# Reviewing nanobody mutations against a sugar fermentation stimulation protein homolog

The target is a sugar fermentation stimulation protein homolog from Bacillota.

Target sequence: MRYGTVIPGRFVDRPNRFVAHVETAEGLQTVHVKNTGRCRELLLPGAAVYLERGTSPARKTAFDLIAVEKGERLINMDAQAPNKVFGEWVRGGGFLPGVMAVRPEFTYGESRLDFCLETPEGPCLVEVKGVTLEEGGAARFPDAPTERGVKHIRELQRAAEAGLGAVLFFVVQMEGIRSVAPNDETHPAFGAALREAAERGVRVCAWDCAVTPESIAIRRPVPVIL

Starting nanobody, numbered sequentially along the chain: QVKLEESGGGSVQAGGSLRLSCAASGHISNILKVGWFRQVPGKEREGVARINSRAGGTWYADSVRDRFTISQDNAKNTVYLQMNSLKLEDTAIYYCTLLQLVSLVVNPNEDVWGQGTQVTVSS

Folding the sequences together gives this model.
């Protein structure tokens, strides 16, 4: 996917999870943060950030904060990007061969999963998780406890047990990560649920992304360590 | 390494029955799913039936629902496809597949495929 008009800035502070203050060539801006996660390791004072200019006249903020530099790595932190890049990639023939339809926001049981893929071998349910937390090239998910994430894993497991295709797909929103693992320190229930789901027939995949200030796209598979 | 061996293929008249078998041998890990695919030459491969080895849930393609039955014998590491009321359009090469848990590292699941067995339905 590509962003519209993107400008650079320097992160000042984040008064709450919805907005940040960013110094730009157009002065100090109050911007929308497109990620409600903690992001403590990313949004540090003086960090180089990238802002997409909003186009809707109803907006109260002129910009969305979409990416941040961490060391030599550029990290996309747009929480909506993972589903968009996954959908684009699959519609372009990525992930699985012979996909006949891509159905976003698919209701299964009591949950809305990110996708149902119609394949020659039947329906394949997919839940997408965006990954922005890394340390030393090792990525982990989640960055905060997620009961919703655990519920989605359990729905995927029920689908797999019923004989459907079921996938948990990590979109690593940066390039060059050597592994993805569940963050057992932050949320041990997520890791436990994911391991059980894998033993019951849920596939667990991870791919990194090529990231620029103006774009993000699926790039290469990344090892998953459960 | 795991080897899959299909048997039970052959020729049958329309309305007849066949039973395909798929035996797994070698270094078998934790089997998660077993299934059958078929391919008509010049066409894309399509799924026929699957069974979840742990929970027993089944899936069937609409074209075979109520005519075909997948089952498994875990003691023999064998899966079966009972094909009843066979039609001309069921003529294809039938492949068995399995999905197993190999490790908890990088693509912990492994898809294994058999070499295929021919099923021919005539009028």
């Amino acid at each position: 996917m590509r962003y519209g008009t993107v400008i650079p800035g320097r992160f000042v502070d984040r008064p709450n999870r919805f907005v940040a203050h960013v110094e730009t060539a157009e002065g100090l801006q109050t911007v929308h943060v497109k990620n409600t996660g903690r992001c403590r390791e990313l949004l540090l004072p003086g960090a180089a950030v990238y802002l997409e200019r909003g186009t809707s006249p109803a907006r109260k903020t002129a910009f969305d904060l979409i990416a941040v530099e961490k060391g030599e790595r550029l990290i996309n932190m747009d929480a909506q990007a993972p589903n968009k890049v996954f959908g684009e990639w699959v519609r372009g023939g990525g992930f699985l061969p012979g996909v006949m339809a891509v159905r976003p926001e698919f209701t299964y049981g009591e949950s809305r999963l990110d996708f149902c893929l119609e394949t020659p071998e039947g329906p394949c349910l997919v839940e997408v998780k965006g990954v922005t937390l890394e340390e030393g090239g090792a990525a982990r998910f989640p960055d905060a406890p997620t009961e919703r994430g655990v519920k989605h894993i359990r729905e995927l497991q029920r689908a797999a047990e019923a004989g459907l295709g079921a996938v948990l797909f990590f979109v690593v929103q940066m390039e060059g990560i050597r592994s993805v693992a569940p963050n057992d320190e932050t949320h041990p229930a997520f890791g436990a649920a994911l391991r059980e789901a894998a033993e019951r027939g849920v596939r667990v995949c991870a791919w990194d992304c090529a990231v620029t200030p103006e774009s993000i796209a699926i790039r290469r598979p990344v090892p998953v360590i459960l | 390494q795991v080897k899959l061996e299909e048997s039970g293929g052959g020729s049958v008249q329309a309305g007849g029955s066949l039973r395909l078998s798929c035996a797994a041998s070698g270094h078998i890990s934790n089997i998660l799913k077993v299934g059958w695919f078929r391919q008509v030459p010049g066409k894309e491969r399509e799924g026929v039936a699957r069974i979840n080895s742990r929970a027993g849930g089944t899936w069937y393609a609409d074209s075979v629902r109520d005519r075909f039955t997948i089952s498994q014998d875990n003691a023999k590491n064998t899966v079966y496809l009972q094909m009843n009321s066979l039609k001309l359009e069921d003529t294809a090469i039938y492949y068995c597949t399995l999905l197993q848990l190999v490790s908890l590292v990088v693509n912990p699941n492994e898809d294994v495929w058999g070499q295929g067995t021919q099923v021919t339905v005539s009028s």

All structures and binding effects described here are computed predictions, not experimental measurements.

## Design 1: R to K at position 54, V to I at position 106, D to E at position 111

In the binder's CDR2, R54 hydrogen-bonds to the backbone of target E199 and lies near the like charge of target R200. In CDR3, V106 rests on target P223 and pairs its backbone with V224, while D111 forms a salt bridge with target R203.

With these conservative mutations, predicted binding is improved, and this becomes the working design. K54 packs against R200, I106 keeps the valine's contacts, and E111 has no stable partner. Less repulsion near R200 may outweigh the lost salt bridge, but the mutations cannot be judged separately.

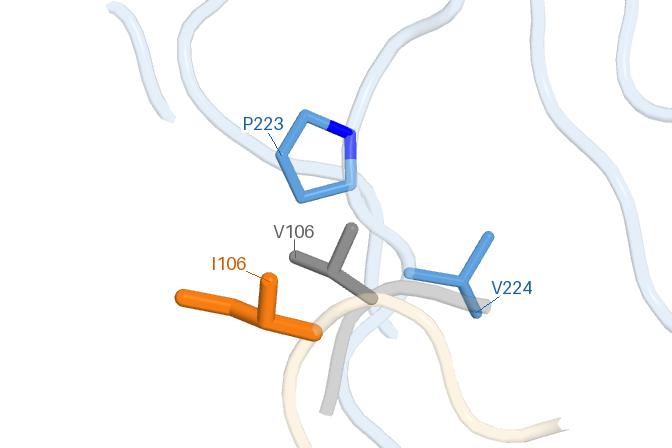
V to I at position 106 beside target P223 and V224, with the old side chain gray, the new one orange and target residues blue. Each close-up shows one of several predicted models, with close polar atoms joined by dashes; the text follows the consensus of the predictions, so the two can differ.

## Design 2: K to S at position 54

Binder K54 lies against R200, in a target helix. Shortening it to serine is expected to hurt binding, so the lysine stays. S54 only grazes R200, which suggests that the lysine's long aliphatic stem provides useful packing despite its positive tip.

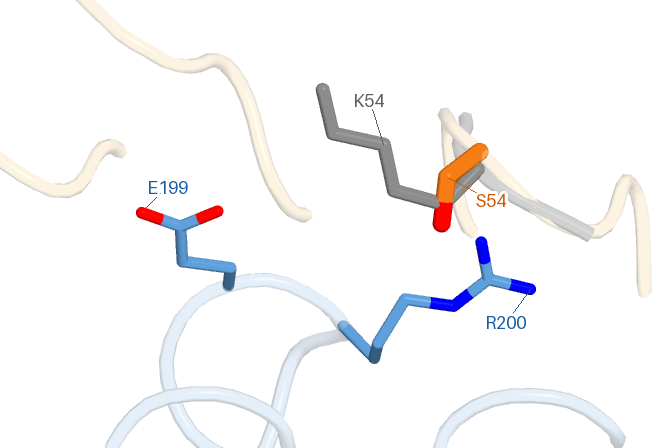
K to S at position 54, near target E199 and R200.

## Design 3: N to Y at position 52, L to V at position 101, L to F at position 104

Binder N52, in CDR2, hydrogen-bonds to the backbones of target A160 and R200 and touches E161. In CDR3, L101 packs against target E199, and L104 meets target L226 through both packing and a backbone hydrogen bond.

The combination is predicted to destabilize the complex severely and is set aside. No reliable binding pose emerges. Tyrosine is probably too large to bridge two helices as asparagine does, though either leucine mutation could also contribute.

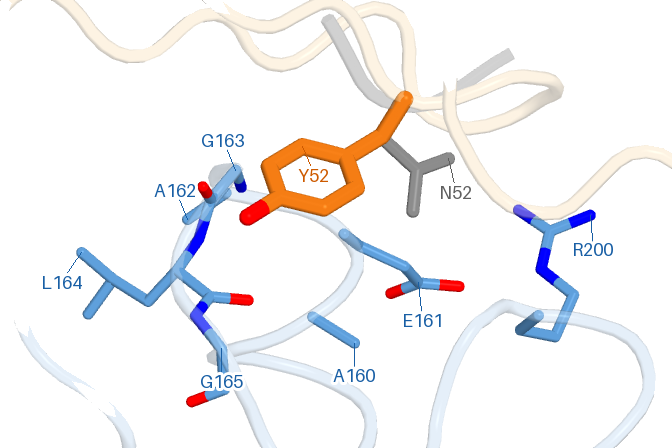
N to Y at position 52, overlaid on the earlier pose near target A160, E161 and R200.

## Design 4: L to W at position 32, W to L at position 59, L to I at position 104

The binder's CDR1 residue L32 sits against target E199 and G201, while W59 in CDR2 covers target E121, G122 and P123. Binder L104 holds target L226.

The modelled interface deteriorates sharply, leaving the working design in place. Without a dependable pose, the cause is uncertain. Tryptophan may crowd position 32, or the branching of isoleucine may disturb the backbone at 104.

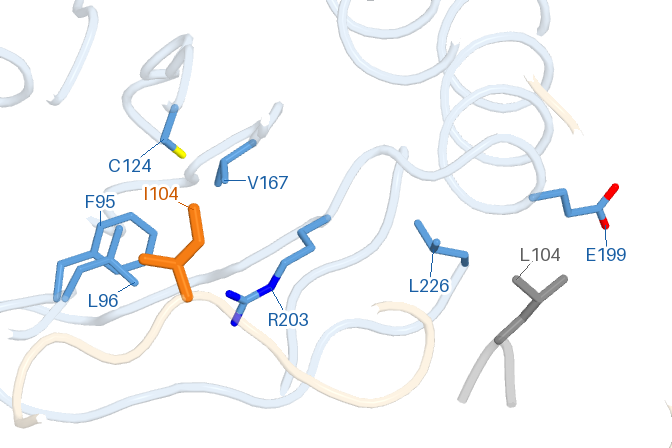
L to I at position 104, overlaid on the earlier pose with target E199, R203 and L226 among the residues drawn.

## Design 5: N to S at position 52, T to V at position 58

Binder N52 links the backbones of target A160 and R200, whereas T58, also in CDR2, only brushes target A162 and G163.

These mutations are expected to reduce affinity greatly and are dropped. S52 still touches E161 but loses the asparagine's hydrogen bonds, and V58 remains marginal. Position 52 is the likelier cause, since serine lacks the reach of an amide side chain.

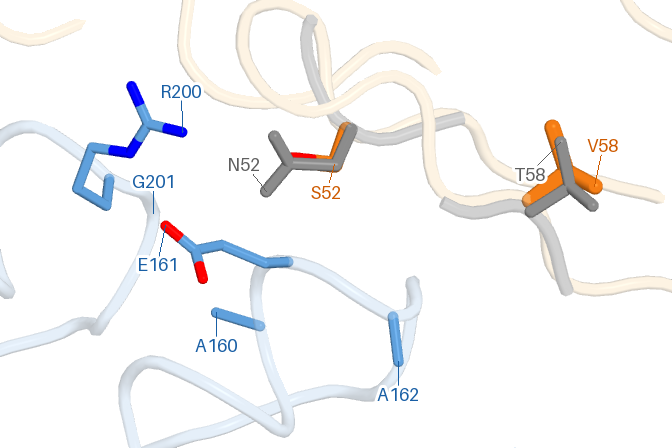
N to S at position 52 and T to V at position 58, near target A160, E161, A162 and R200.

## Design 6: R to D at position 50

Binder R50 reaches from CDR2 to hydrogen-bond with the backbones of target E121 and G163. With aspartate there, predicted binding is strongly reduced, and the mutation is not kept. The model cannot place the binder with confidence. A carboxylate is plausibly unwelcome beside acidic E121 and backbone carbonyls, to which it cannot donate hydrogen bonds.

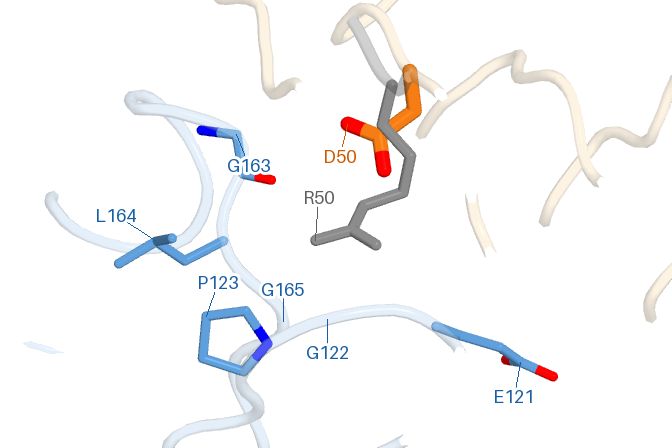
R to D at position 50, overlaid on the earlier pose near target E121 and G163.

## Design 7: R to A at position 50, L to R at position 99

Binder R50 again starts out bonded to target E121 and G163. In CDR3, L99 packs against R203 on a target strand.

The modelled interface improves greatly, making this the working design. A50 has no lasting target contact. R99 keeps the packing on R203, despite their like charges, and adds a hydrogen bond to the backbone of target G201. Elsewhere, binder E111 forms a salt bridge with R203, and binder P108 meets target P221.

R99 may supply an anchor while E111 offsets the clustered positive charge, although neither mutation is tested alone. R50 is dispensable in this setting, so the aspartate in design 6 probably does harm beyond removing the arginine.

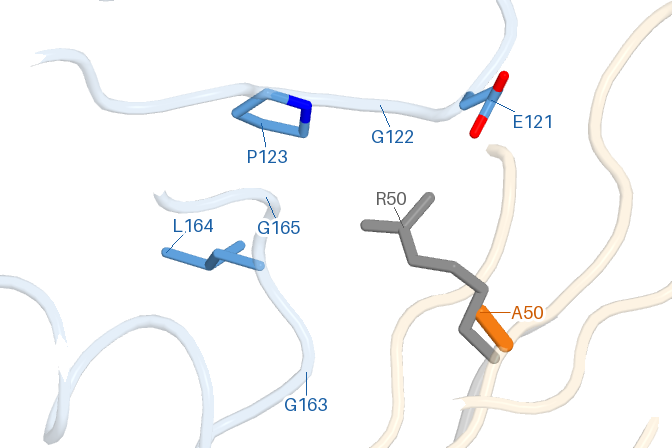
R to A at position 50, near target E121 and G163.

## Design 8: A to M at position 55, G to H at position 57, W to Y at position 59

In the binder's CDR2, A55 touches target E161, G57 makes a backbone hydrogen bond with the same residue, and W59 lies over target E121 to P123.

Predicted binding falls steeply, and the working design stands. No trustworthy pose is found. Small residues at 55 and 57 may be what lets the loop approach the target helix, but the individual effects are unresolved.

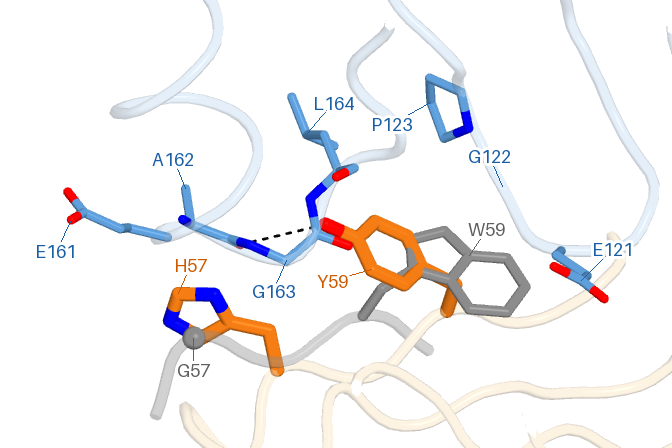
W to Y at position 59 and G to H at position 57, near target E121, P123 and E161.

## Design 9: N to D at position 52, R to M at position 99

Binder N52 hydrogen-bonds to the backbones of target A160 and R200. Binder R99 does the same with target G201 and packs on R203.

The pair is expected to hurt binding badly and is discarded. The binder's placement becomes uncertain. Both replacements roughly preserve shape while removing hydrogen-bond donors, so shape alone seems insufficient at one or both sites. Aspartate also brings negative charge near target E161.

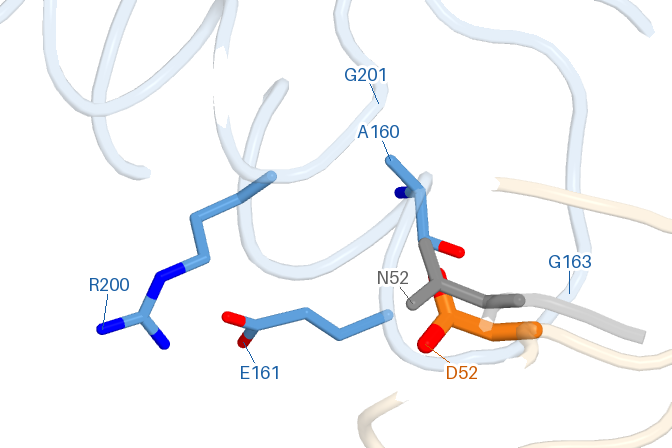
N to D at position 52, near target A160, E161 and R200.

## Design 10: P to Y at position 108

The binder's CDR3 residue P108 rests against target P221. Tyrosine here is predicted to stabilize the complex, and it joins the working design.

Y108 itself makes no persistent target contact, but other contacts rearrange. Binder L104 gains packing on target R195 and E199, and binder K33 gains a hydrogen bond to the backbone of target G163. Meanwhile L104 loses its backbone bond to L226, and binder I106 loses its backbone bond to V224 and its packing on L226. The benefit appears indirect: removing proline's constraint may let CDR3 settle differently.

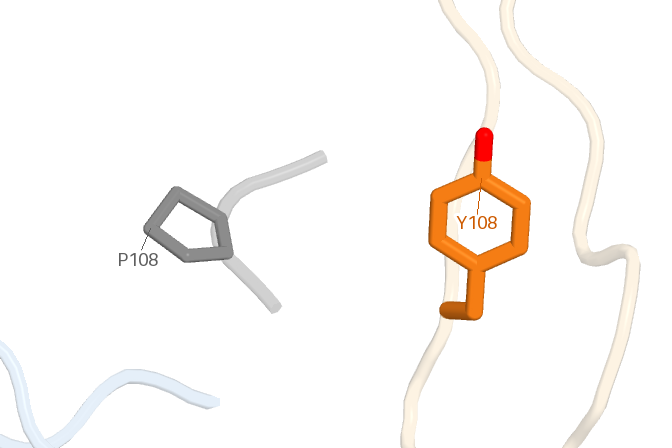
P to Y at position 108, with the old binder overlaid on the new pose and no target residue close enough to draw.

## Design 11: R to A at position 99, E to D at position 111

Binder R99 bonds to target G201 and lies along R203, which also forms a salt bridge with binder E111.

A large loss of affinity is predicted, so both residues are retained. The model yields no convincing pose. Aspartate at 111 reaches R203 in the starting design, which makes the loss of R99's packing and hydrogen bond the stronger suspect.

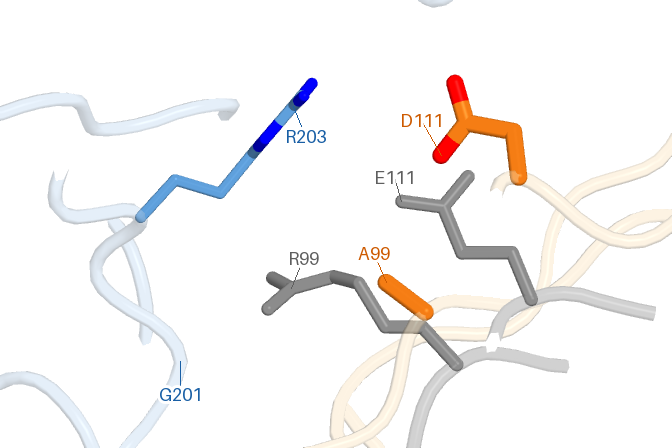
R to A at position 99 and E to D at position 111, near target G201 and R203.

## Design 12: W to G at position 59

Binder W59 spreads its ring over target E121, G122 and P123. With glycine in its place, predicted binding is essentially unchanged, and the working design keeps tryptophan.

G59 has no steady contact, and binder K33 loses its bond to target G163. The contacts do not explain this tolerance. It suggests that W59 contributes little, and that the other mutations matter more in designs 4 and 8.

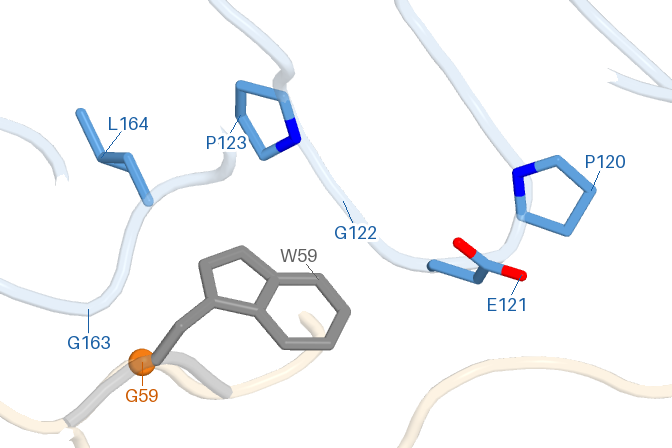
W to G at position 59, near target E121, G122 and P123.

## Design 13: N to S at position 52, G to Q at position 57, T to R at position 58

Binder N52 bonds to target A160 and R200 and packs on A160 and E161. Binder G57 pairs its backbone with E161, and T58 skims target A162 and G163.

The modelled interface deteriorates markedly, and none of these mutations is carried forward. S52 hydrogen-bonds to the E161 backbone instead, Q57 trades backbone pairing for packing on E161 and A162, and R58 hardly reaches A162. The new contacts apparently cannot replace the link between the two helices and the close backbone fit.

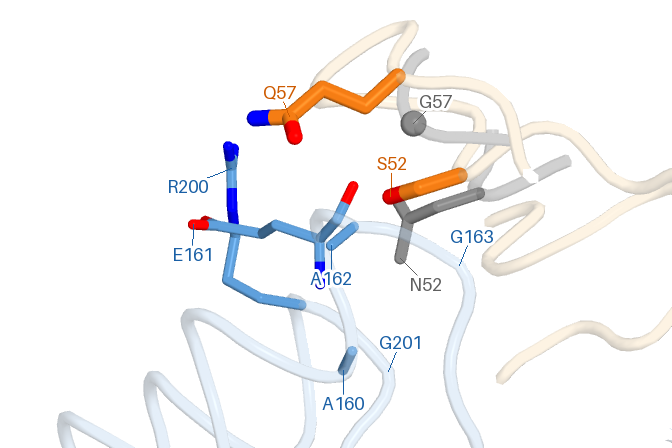
N to S at position 52 and G to Q at position 57, near target A160, E161, A162 and R200.

## Design 14: K to L at position 54, V to T at position 105, E to A at position 111

Binder K54 packs on target R200. In CDR3, V105 now makes the backbone hydrogen bond to target L226, and E111 pairs with target R203.

Together the mutations are predicted to destabilize the complex substantially, so the working design remains. The binder shifts, and none of the new residues holds a contact. Binder L32 also loses target E199, N52 loses its packing on A160, and R99 loses its bond to G201. Removing E111 may leave the repulsion between R99 and R203 unbalanced, though any of the mutations could drive the shift.

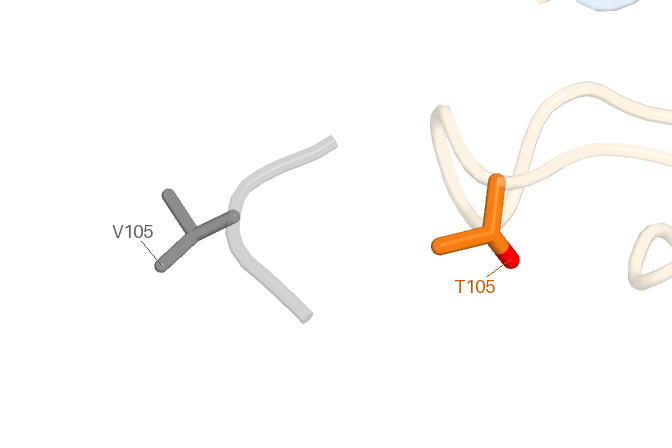
V to T at position 105, with the old binder overlaid on the new pose and no target residue close enough to draw.

## Design 15: G to A at position 57

Binder G57 hydrogen-bonds through its backbone to target E161. Adding a methyl group is expected to reduce affinity, and glycine stays.

A57 packs on target A162 but loses the backbone bond. Binder L32 also loses target E199, K33 its bond to G163, and N52 its packing on A160. Even a small side chain seems to displace the loop or restrict its conformation, consistent with the results for histidine and glutamine here.

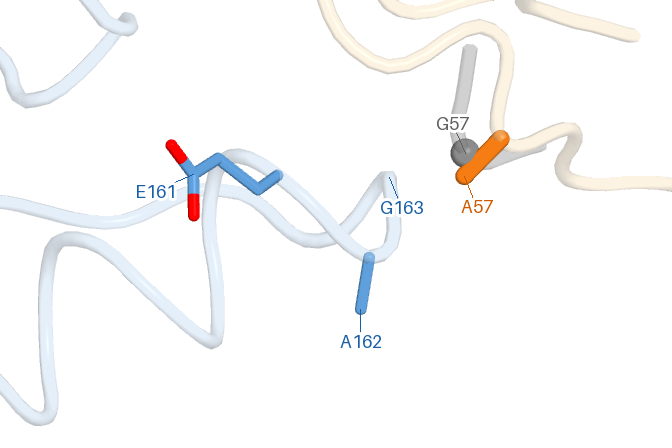
G to A at position 57, near target E161, A162 and G163.

## The final design and what the target favors

Design 10 is the best overall, with a confidently modelled interface and predicted binding far better than the start. It carries R to A at position 50, R to K at position 54, L to R at position 99, V to I at position 106, P to Y at position 108 and D to E at position 111.

Final sequence: QVKLEESGGGSVQAGGSLRLSCAASGHISNILKVGWFRQVPGKEREGVAAINSKAGGTWYADSVRDRFTISQDNAKNTVYLQMNSLKLEDTAIYYCTLRQLVSLVINYNEEVWGQGTQVTVSS

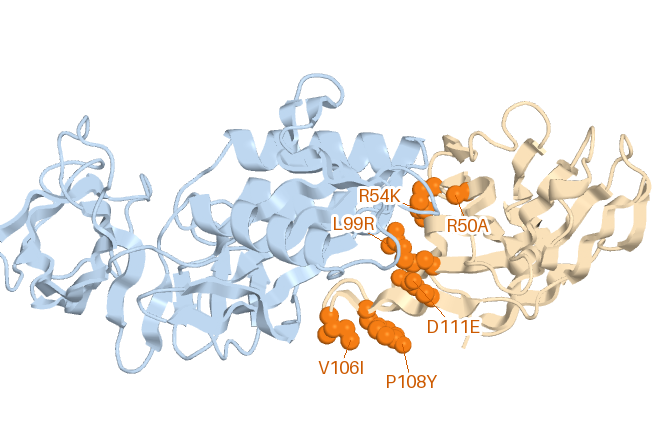
The whole final complex, with the target pale blue, the binder pale orange and side chains that differ from the start shown as orange spheres.

The predictions favor a binder that hydrogen-bonds to the target's backbone. In CDR2, this means asparagine at 52 to bridge target A160 and R200, and glycine at 57 to approach E161. Every design replacing N52 fares much worse, although each also carries other mutations. Lysine at 54 is preferred to serine for packing on R200.

In CDR3, the predictions favor arginine at 99 against target G201 and R203, with glutamate at 111 to pair with R203. Binder L32, L101 and L104 supply aliphatic packing around target E199, while V105 and N107 bond to the backbones of target L226 and V204. These positions lack individual tests. Tyrosine is preferred to proline at 108, apparently for its effect on the loop.

Position 59 tolerates losing its side chain, and alanine at 50 is accepted alongside R99. The predictions argue against aspartate at 50, any added bulk at 57, and combinations that remove the hydrogen-bond donors at 52 or 99.